# A Minibinder Interface on a DUF934 Protein

How can a small protein cover a surface on which nonpolar and charged groups lie side by side? The site considered here, on a DUF934 domain-containing protein from Erythrobacteraceae, poses this problem. Its helices expose phenylalanines among acidic and basic residues, while a neighbouring strand offers backbone hydrogen bonds. A binder must bury the nonpolar surface without stranding the polar groups.

Target sequence: MPLLDAKGLTQDEATFVELDALDSVLCDRGPGDRIGVQVPAEADGESLARGASRADLIAITFEKTGNGRIFSLAETLRQRGYRGTIRVVGPLIPDQFAFALACGIDQVEITEEHLARQPLEQWRAAAATITRTYVGPDGIFARRAQARKAERGAA

Starting binder, 66 residues: GHHFAEGKSYEDIKKVMYYEKEKRYRVLVKMKNGKYVYLKFETKKEYDEFLEEVKKYVGEKKIFKV

Co-folded model of the target and the binder:
Amino acid sequence: MPLLDAKGLTQDEATFVELDALDSVLCDRGPGDRIGVQVPAEADGESLARGASRADLIAITFEKTGNGRIFSLAETLRQRGYRGTIRVVGPLIPDQFAFALACGIDQVEITEEHLARQPLEQWRAAAATITRTYVGPDGIFARRAQARKAERGAA
Amino acid sequence: GHHFAEGKSYEDIKKVMYYEKEKRYRVLVKMKNGKYVYLKFETKKEYDEFLEEVKKYVGEKKIFKV
Repeated sequence: MPLLDAKGLTQDEATFVELDALDSVLCDRGPGDRIGVQVPAEADGESLARGASRADLIAITFEKTGNGRIFSLAETLRQRGYRGTIRVVGPLIPDQFAFALACGIDQVEITEEHLARQPLEQWRAAAATITRTYVGPDGIFARRAQARKAERGAA
Repeated sequence: GHHFAEGKSYEDIKKVMYYEKEKRYRVLVKMKNGKYVYLKFETKKEYDEFLEEVKKYVGEKKIFKV
């Protein structure tokens, strides 16, 4: 299956193990082995962050377009300090790839049929054109409210 | 015009995707020029207000929960 990152098509081979086997496999791994775990999007984020912290890669599988759990799970992993690769495996679209990258997902694995319908340039454009804005407690509208308050105060 | 971020007008919004999980309020705005704006809201209040405001400028078929 095609694998995409922020630069386009890529290759990233890993041996996938069950989460409960991870520590044992890591203990016995050879030089250069790249060990991943594969979990469903419904996985508990806090438990995954603790149990998979030593994995080189976490692959999150989902079956339906629009499963927001992939984004929330990735954010939890990053907030808990996971520095490995986060991959999602499933029917993502280019607009959602922009969302995925913003949430800390590194890679998407899709079918060849899917990539034929939504060509590589759409995925590259989504990766290249993201502006990130934090909206604090005062919100987007607070700047305008503060300006109106200052104007009325000056009168 | 009416702006939701520096240089970003509501009138130039093409579509919006959003999710809300575990007190995370996230919105991705796709602009008509193909650029994306990712918004992280700290509060549900501001997130809800933004999504309601967007409805004045785009059809509900262009606002997607993920």

All structures are predicted, and every effect on binding is a computed judgement of the modelled interface, with nothing measured. Each variant alters the binder and is compared with the baseline, the best design up to that point. Changes are carried forward only where stated.

## The sheet face and its margins

The first variant, K8Y, replaces a binder loop lysine that has no persistent contact with the target. It ranks about the same as the starting design. The tyrosine donates or accepts a hydrogen bond at target T131, but binder E46 and F50 lose their contacts, which may cancel any benefit.

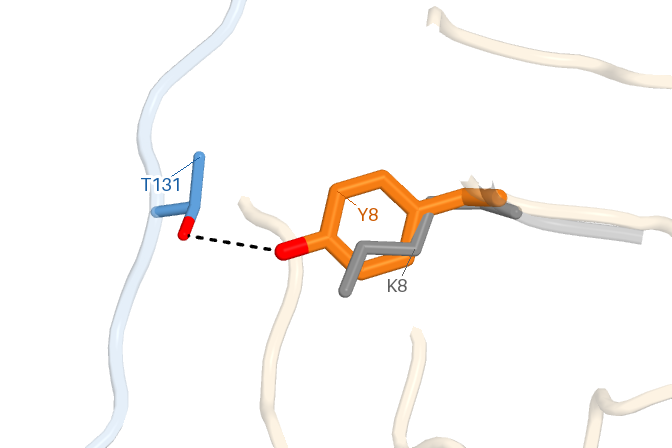
Binder change K8Y beside target T131, with the old side chain in gray, the new one in orange and target residues in blue. Only one of the repeated predictions is pictured each time, with dashes for its possible hydrogen bonds; the text counts only contacts that most of the models share.

M17R and R26N together alter the binder's first and second strands. M17 lies against target D95, Q96 and F99, while R26 touches F99 and forms a salt bridge with target E75. The variant ranks far worse, and the prediction cannot place the binder reliably. Putting a charge beside the phenylalanine and removing the salt bridge are both plausible causes, and their effects cannot be separated.

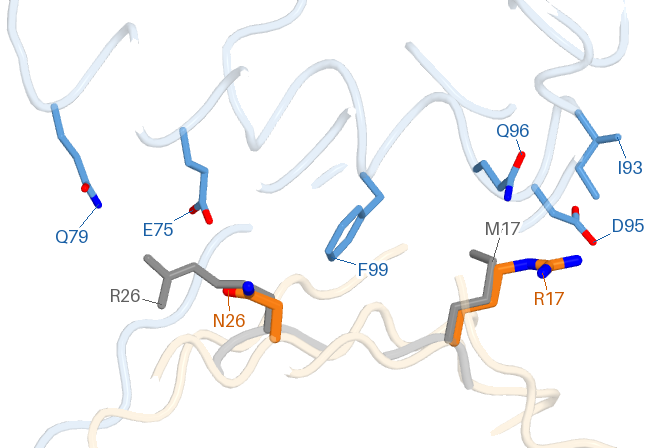
Binder changes M17R and R26N near target E75, D95, Q96 and F99.

R24K exchanges one positive side chain for another in the second strand, where the arginine rests on target E75 and hydrogen-bonds to T76, Q79 and the backbone of S72. The design falls far below the baseline. Lysine keeps the contacts with target E75 and T76 but loses S72 and Q79. Charge alone seems insufficient, probably because arginine's broad guanidinium group can bridge partners that a lysine amine cannot.

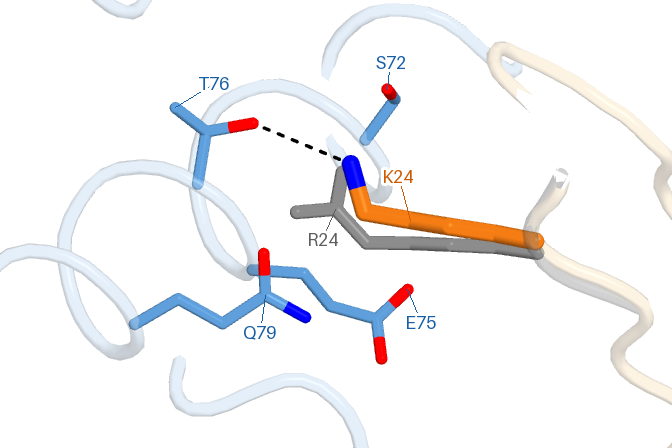
Binder change R24K with target S72, E75, T76 and Q79.

In the binder's third strand, K35L replaces a lysine lying against target T129. This variant ranks worse. Leucine only grazes target I130, and binder Y36 and Y38 lose some of their packing, suggesting that the strand sits less snugly.

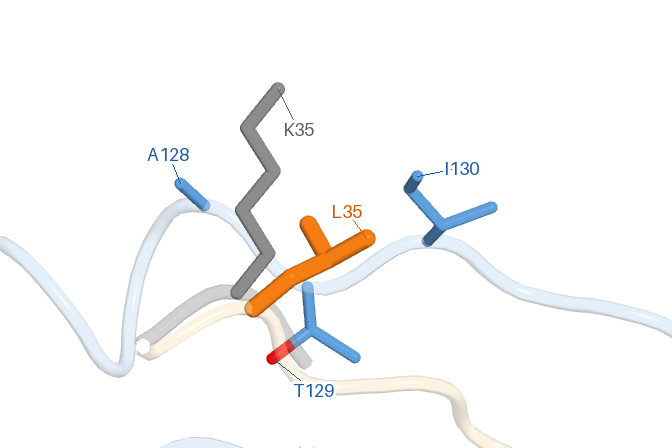
Binder change K35L beside target A128, T129 and I130.

K8Y is next combined with K21F. Binder K8 has no lasting contact, whereas K21, in the first strand, touches target G68, R69 and S72, placing its positive charge close to that of R69. The pair ranks better, and both changes enter the baseline. F21 lies against target R69 and S72, Y8 brushes T131, and binder R24 gains a salt bridge with target E75. Since K8Y alone made little difference, K21F is the likelier cause: an aromatic ring can cover an arginine without repelling it.

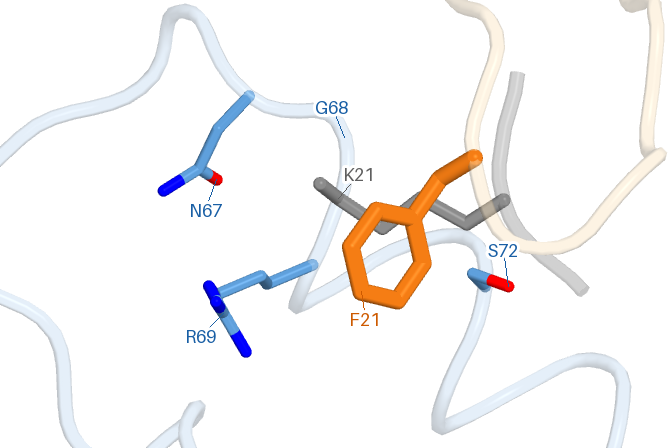
Binder change K21F near target G68, R69 and S72.

## Loops, strand edges and the binder's C terminus

E42K and K65P replace a loop glutamate that just reaches target P137 and a fourth-strand lysine that just reaches target G66. Together they rank worse. K42 skims target T133 and V135, P65 makes no persistent contact, and binder R24 loses its salt bridge. Proline may distort the binder's terminus, although the charge reversal could also contribute.

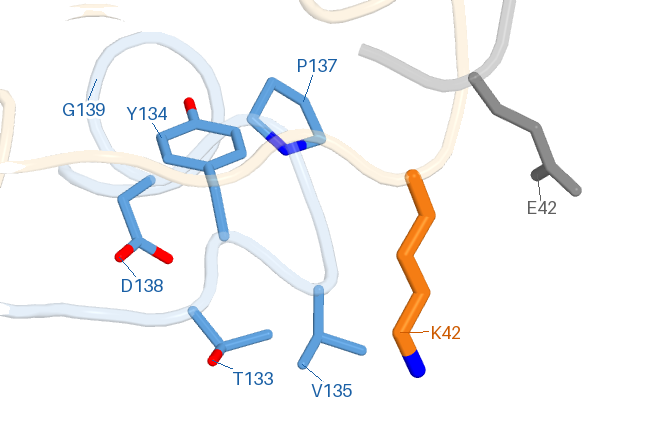
Binder change E42K near target T133, V135 and P137.

Y8N and V27I alter two lightly engaged binder residues, the loop tyrosine beside target T131 and a second-strand valine beside target F99. The result is a worse ranking. N8 falls out of contact, while I27 touches target F99 as faintly as valine did. These small differences do not identify a cause.

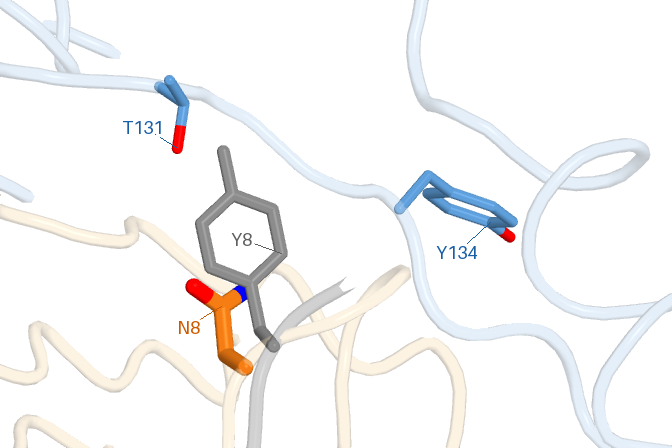
Binder change Y8N near target T131 and Y134.

E20K reverses the charge of a first-strand residue that makes no sustained contact with the target. It ranks far worse. The lysine makes none either, yet the binder shifts, gaining contacts near its N terminus while V66 loses its backbone hydrogen bond to target G66. The effect appears indirect, perhaps arising from altered charge balance within the binder.

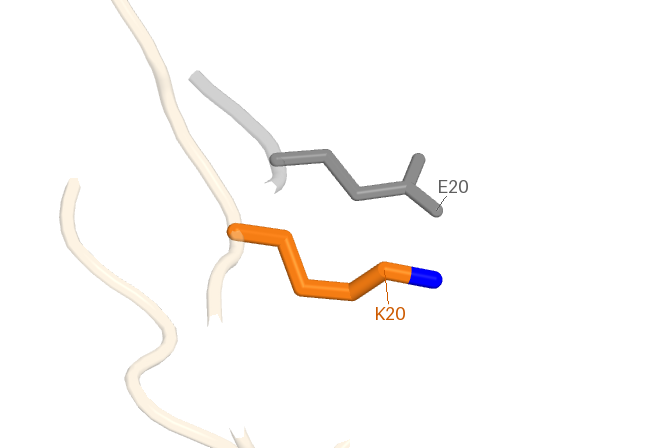
Binder change E20K, with no target residue close enough to be drawn.

V66A shortens the binder's last residue, which lies against target F71 and F99 and bonds to G66 through its backbone. The ranking is far worse than the baseline's. Alanine retains only the contact with target F99, and binder F21 loses target R69. Valine's branches probably fill the space by the phenylalanines and help hold the terminal backbone in position.

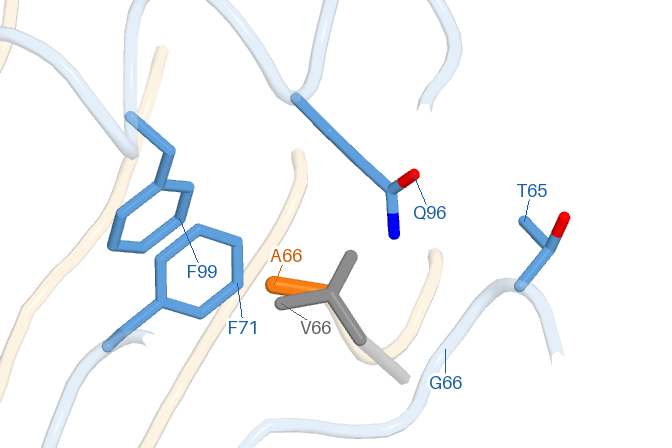
Binder change V66A with target G66, F71 and F99.

## The third strand and its neighbours

Y36N replaces a third-strand tyrosine that hydrogen-bonds to target D95, contacts D95, A98, A126 and I130, and pairs through its backbone with T129 and T131. The variant ranks worse. Asparagine preserves the pairing and the I130 contact and bonds to the backbone of target A128, but loses D95, A98 and A126. Backbone pairing apparently cannot substitute for the ring's reach.

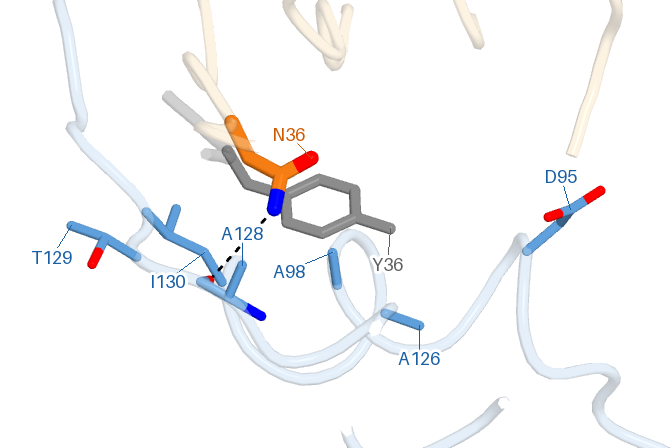
Binder change Y36N among target D95, A98, A126 and I130.

F41W enlarges a binder loop residue that has no regular target contact in this baseline. The ranking is essentially unchanged. Tryptophan only grazes target R143, so its extra surface probably buries little.

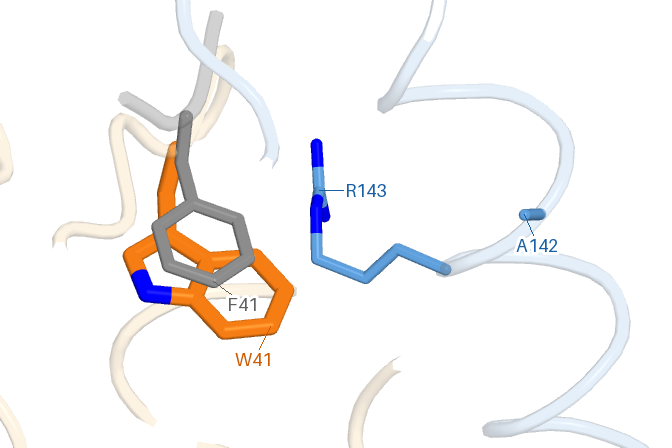
Binder change F41W near target A142 and R143.

K30F removes a second-strand lysine salt-bridged to target D95, and the accompanying E49K alters a helix residue that does not engage the target. This pair ranks level with the baseline. F30 settles against target D95 and A98, K49 remains out of contact, and binder Y36 loses its hydrogen bond to D95. New packing may offset the lost polar interactions.

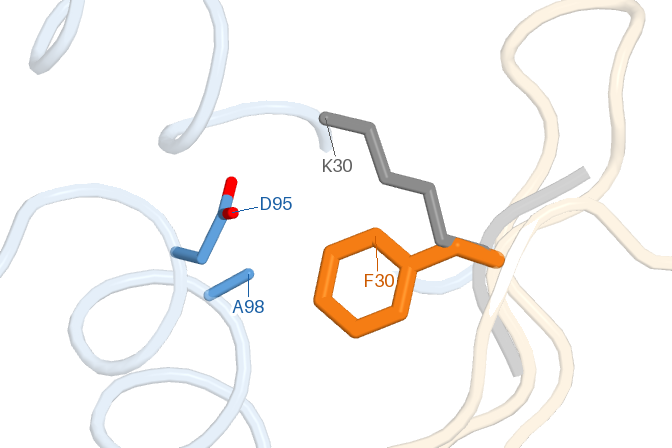
Binder change K30F beside target D95 and A98.

K40P replaces a third-strand lysine that, in this baseline, forms a salt bridge with target E75 but also sits near the positive target R132. The variant ranks better and becomes the baseline. Proline makes only light contact with target T133 and V135. Relief of repulsion, perhaps with a stiffer backbone, may outweigh the lost salt bridge, particularly as binder R24 and R26 can already satisfy target E75.

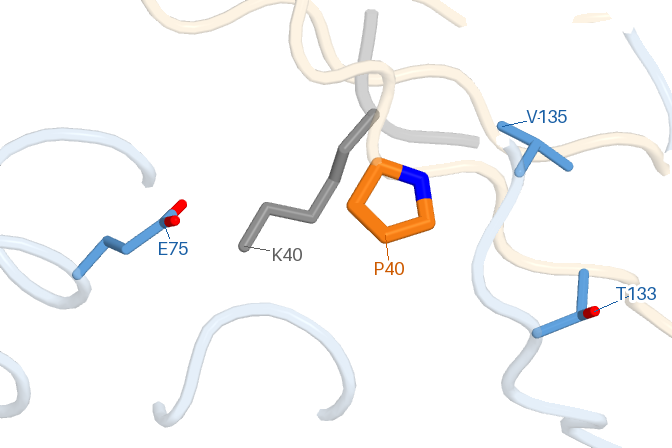
Binder change K40P with target E75, T133 and V135.

## The target helices and the periphery

R24H and V66L are made together. Binder R24 engages target S72, E75, T76 and Q79, while V66 contacts target F71 and F99 and bonds to the backbone of G66 and G68. The combination ranks far worse. The binder shifts, with H24 retaining only target Q79 and L66 only target F99. Either loss could explain the result, so leucine cannot be judged independently.

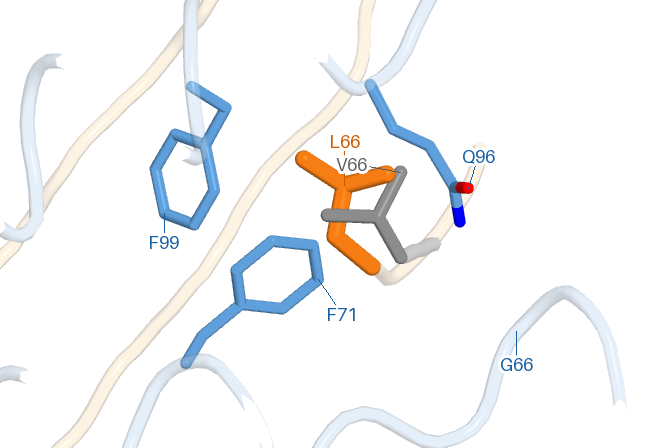
Binder change V66L with target G66, F71 and F99.

Y47F removes the hydroxyl from a binder helix residue with no persistent target contact. It ranks better and is carried forward. F47 makes no such contact either, but binder R26 now packs against target E75 and binder Y38 hydrogen-bonds to it. A subtle adjustment of the binder's core is one possible explanation, although the contacts do not establish it.

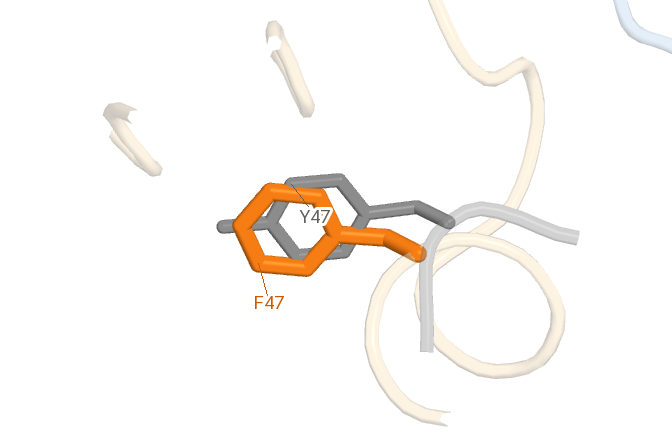
Binder change Y47F, which has no target residue near enough to show.

K15S accompanies another test of E42K. Binder K15, in the first strand, forms a salt bridge with target D95, and E42 lies against target G136. The ranking hardly moves. Neither new residue keeps a lasting contact, so both original interactions seem dispensable, perhaps because binder K30 can still pair with target D95. This also makes K65P the likelier liability in the earlier variant containing E42K.

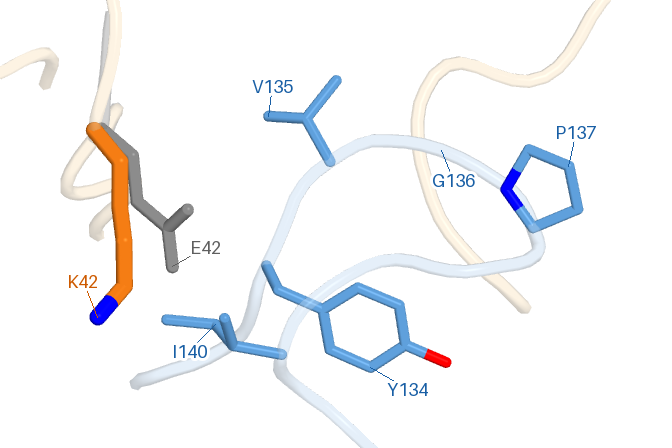
Binder change E42K near target V135, G136 and P137.

R24V puts a short nonpolar side chain in place of the arginine that forms a salt bridge with target E75 and hydrogen bonds with S72, T76 and Q79. The variant ranks far worse. Valine merely touches target E75, and binder Y19, F21 and R26 also lose contacts. As with lysine, the likely deficit is arginine's combination of length and hydrogen-bond donors.

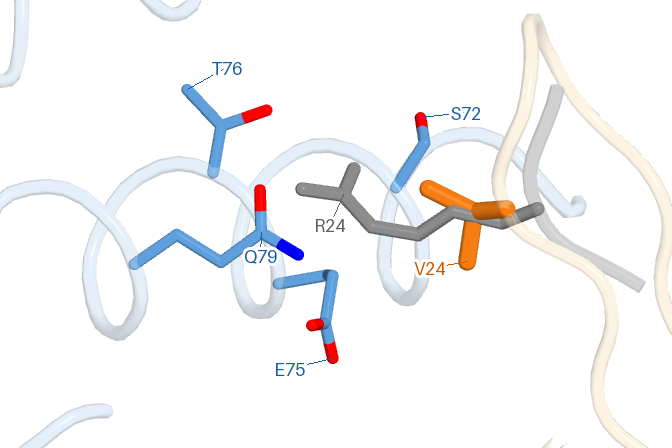
Binder change R24V with target S72, E75, T76 and Q79.

E22D shortens a binder loop glutamate in faint contact with target S72. No clear difference in ranking follows. Aspartate keeps that contact, although the binder shifts and its L39 and F41 leave target V135. These peripheral interactions appear to contribute little.

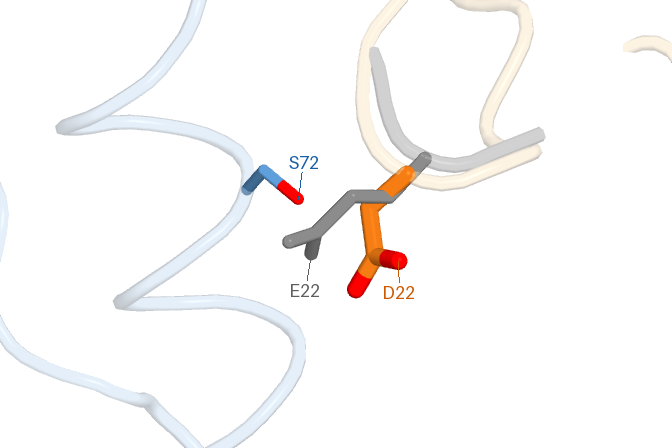
Binder change E22D beside target S72.

Y36V substitutes a strand-favoring residue for the tyrosine that spans target D95, A98, A126 and I130 and pairs with T129 and T131. It ranks worse. Valine keeps only target T129 and I130, and binder Y38 loses its backbone bonds to target T131 and T133. Like asparagine, valine is probably too short to span this surface.

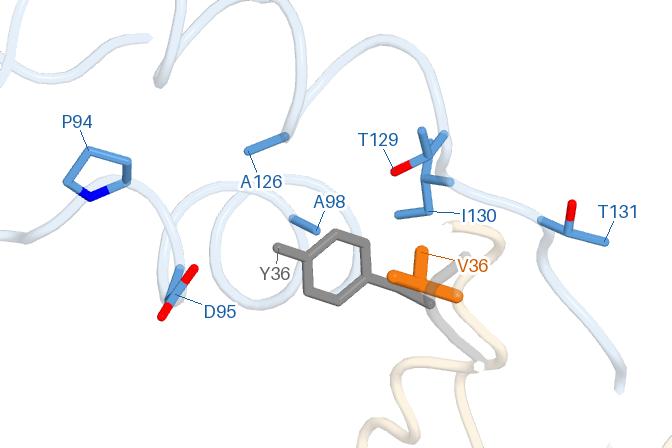
Binder change Y36V among target D95, A98, I130 and T131.

## The complete interface

The best design carries K8Y, K21F, K40P and Y47F. It ranks far better than the starting design, and its interface is predicted with confidence.

Final binder: GHHFAEGYSYEDIKKVMYYEFEKRYRVLVKMKNGKYVYLPFETKKEFDEFLEEVKKYVGEKKIFKV

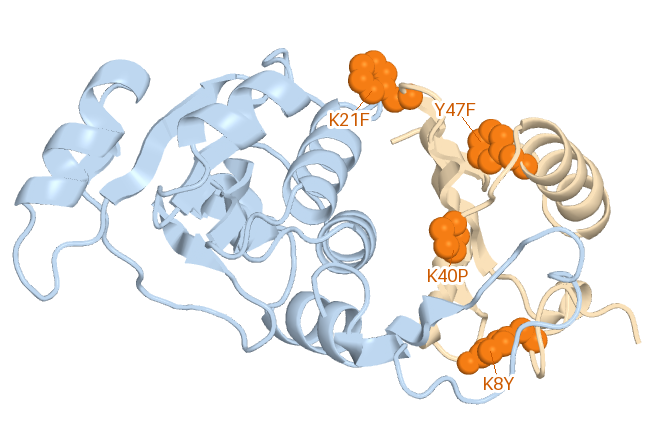
The final complex, with the target in pale blue, the binder in pale orange and side chains that differ from the start as orange spheres.

The predictions favor arginine at binder position 24, spanning target S72, E75, T76 and Q79, and valine at position 66, against target F71 and F99. Binder M17, Y19, R26, L28 and Y38 complete the cover over target F99, although none was varied alone. At position 36, the preference is for tyrosine, which reaches target D95 and A98 while its backbone, with that of Y38, pairs with the target strand.

Near target R69 and R132, the predictions favor uncharged residues over lysine, with phenylalanine at binder position 21 and proline at 40. They also prefer phenylalanine at 47, while positions 15, 22, 30, 41 and 42 appear more tolerant. The changes to avoid are replacing binder R24, even with lysine, shrinking V66 or Y36, placing leucine at 35, and reversing the charge of E20, which matters to the prediction despite making no lasting contact with the target.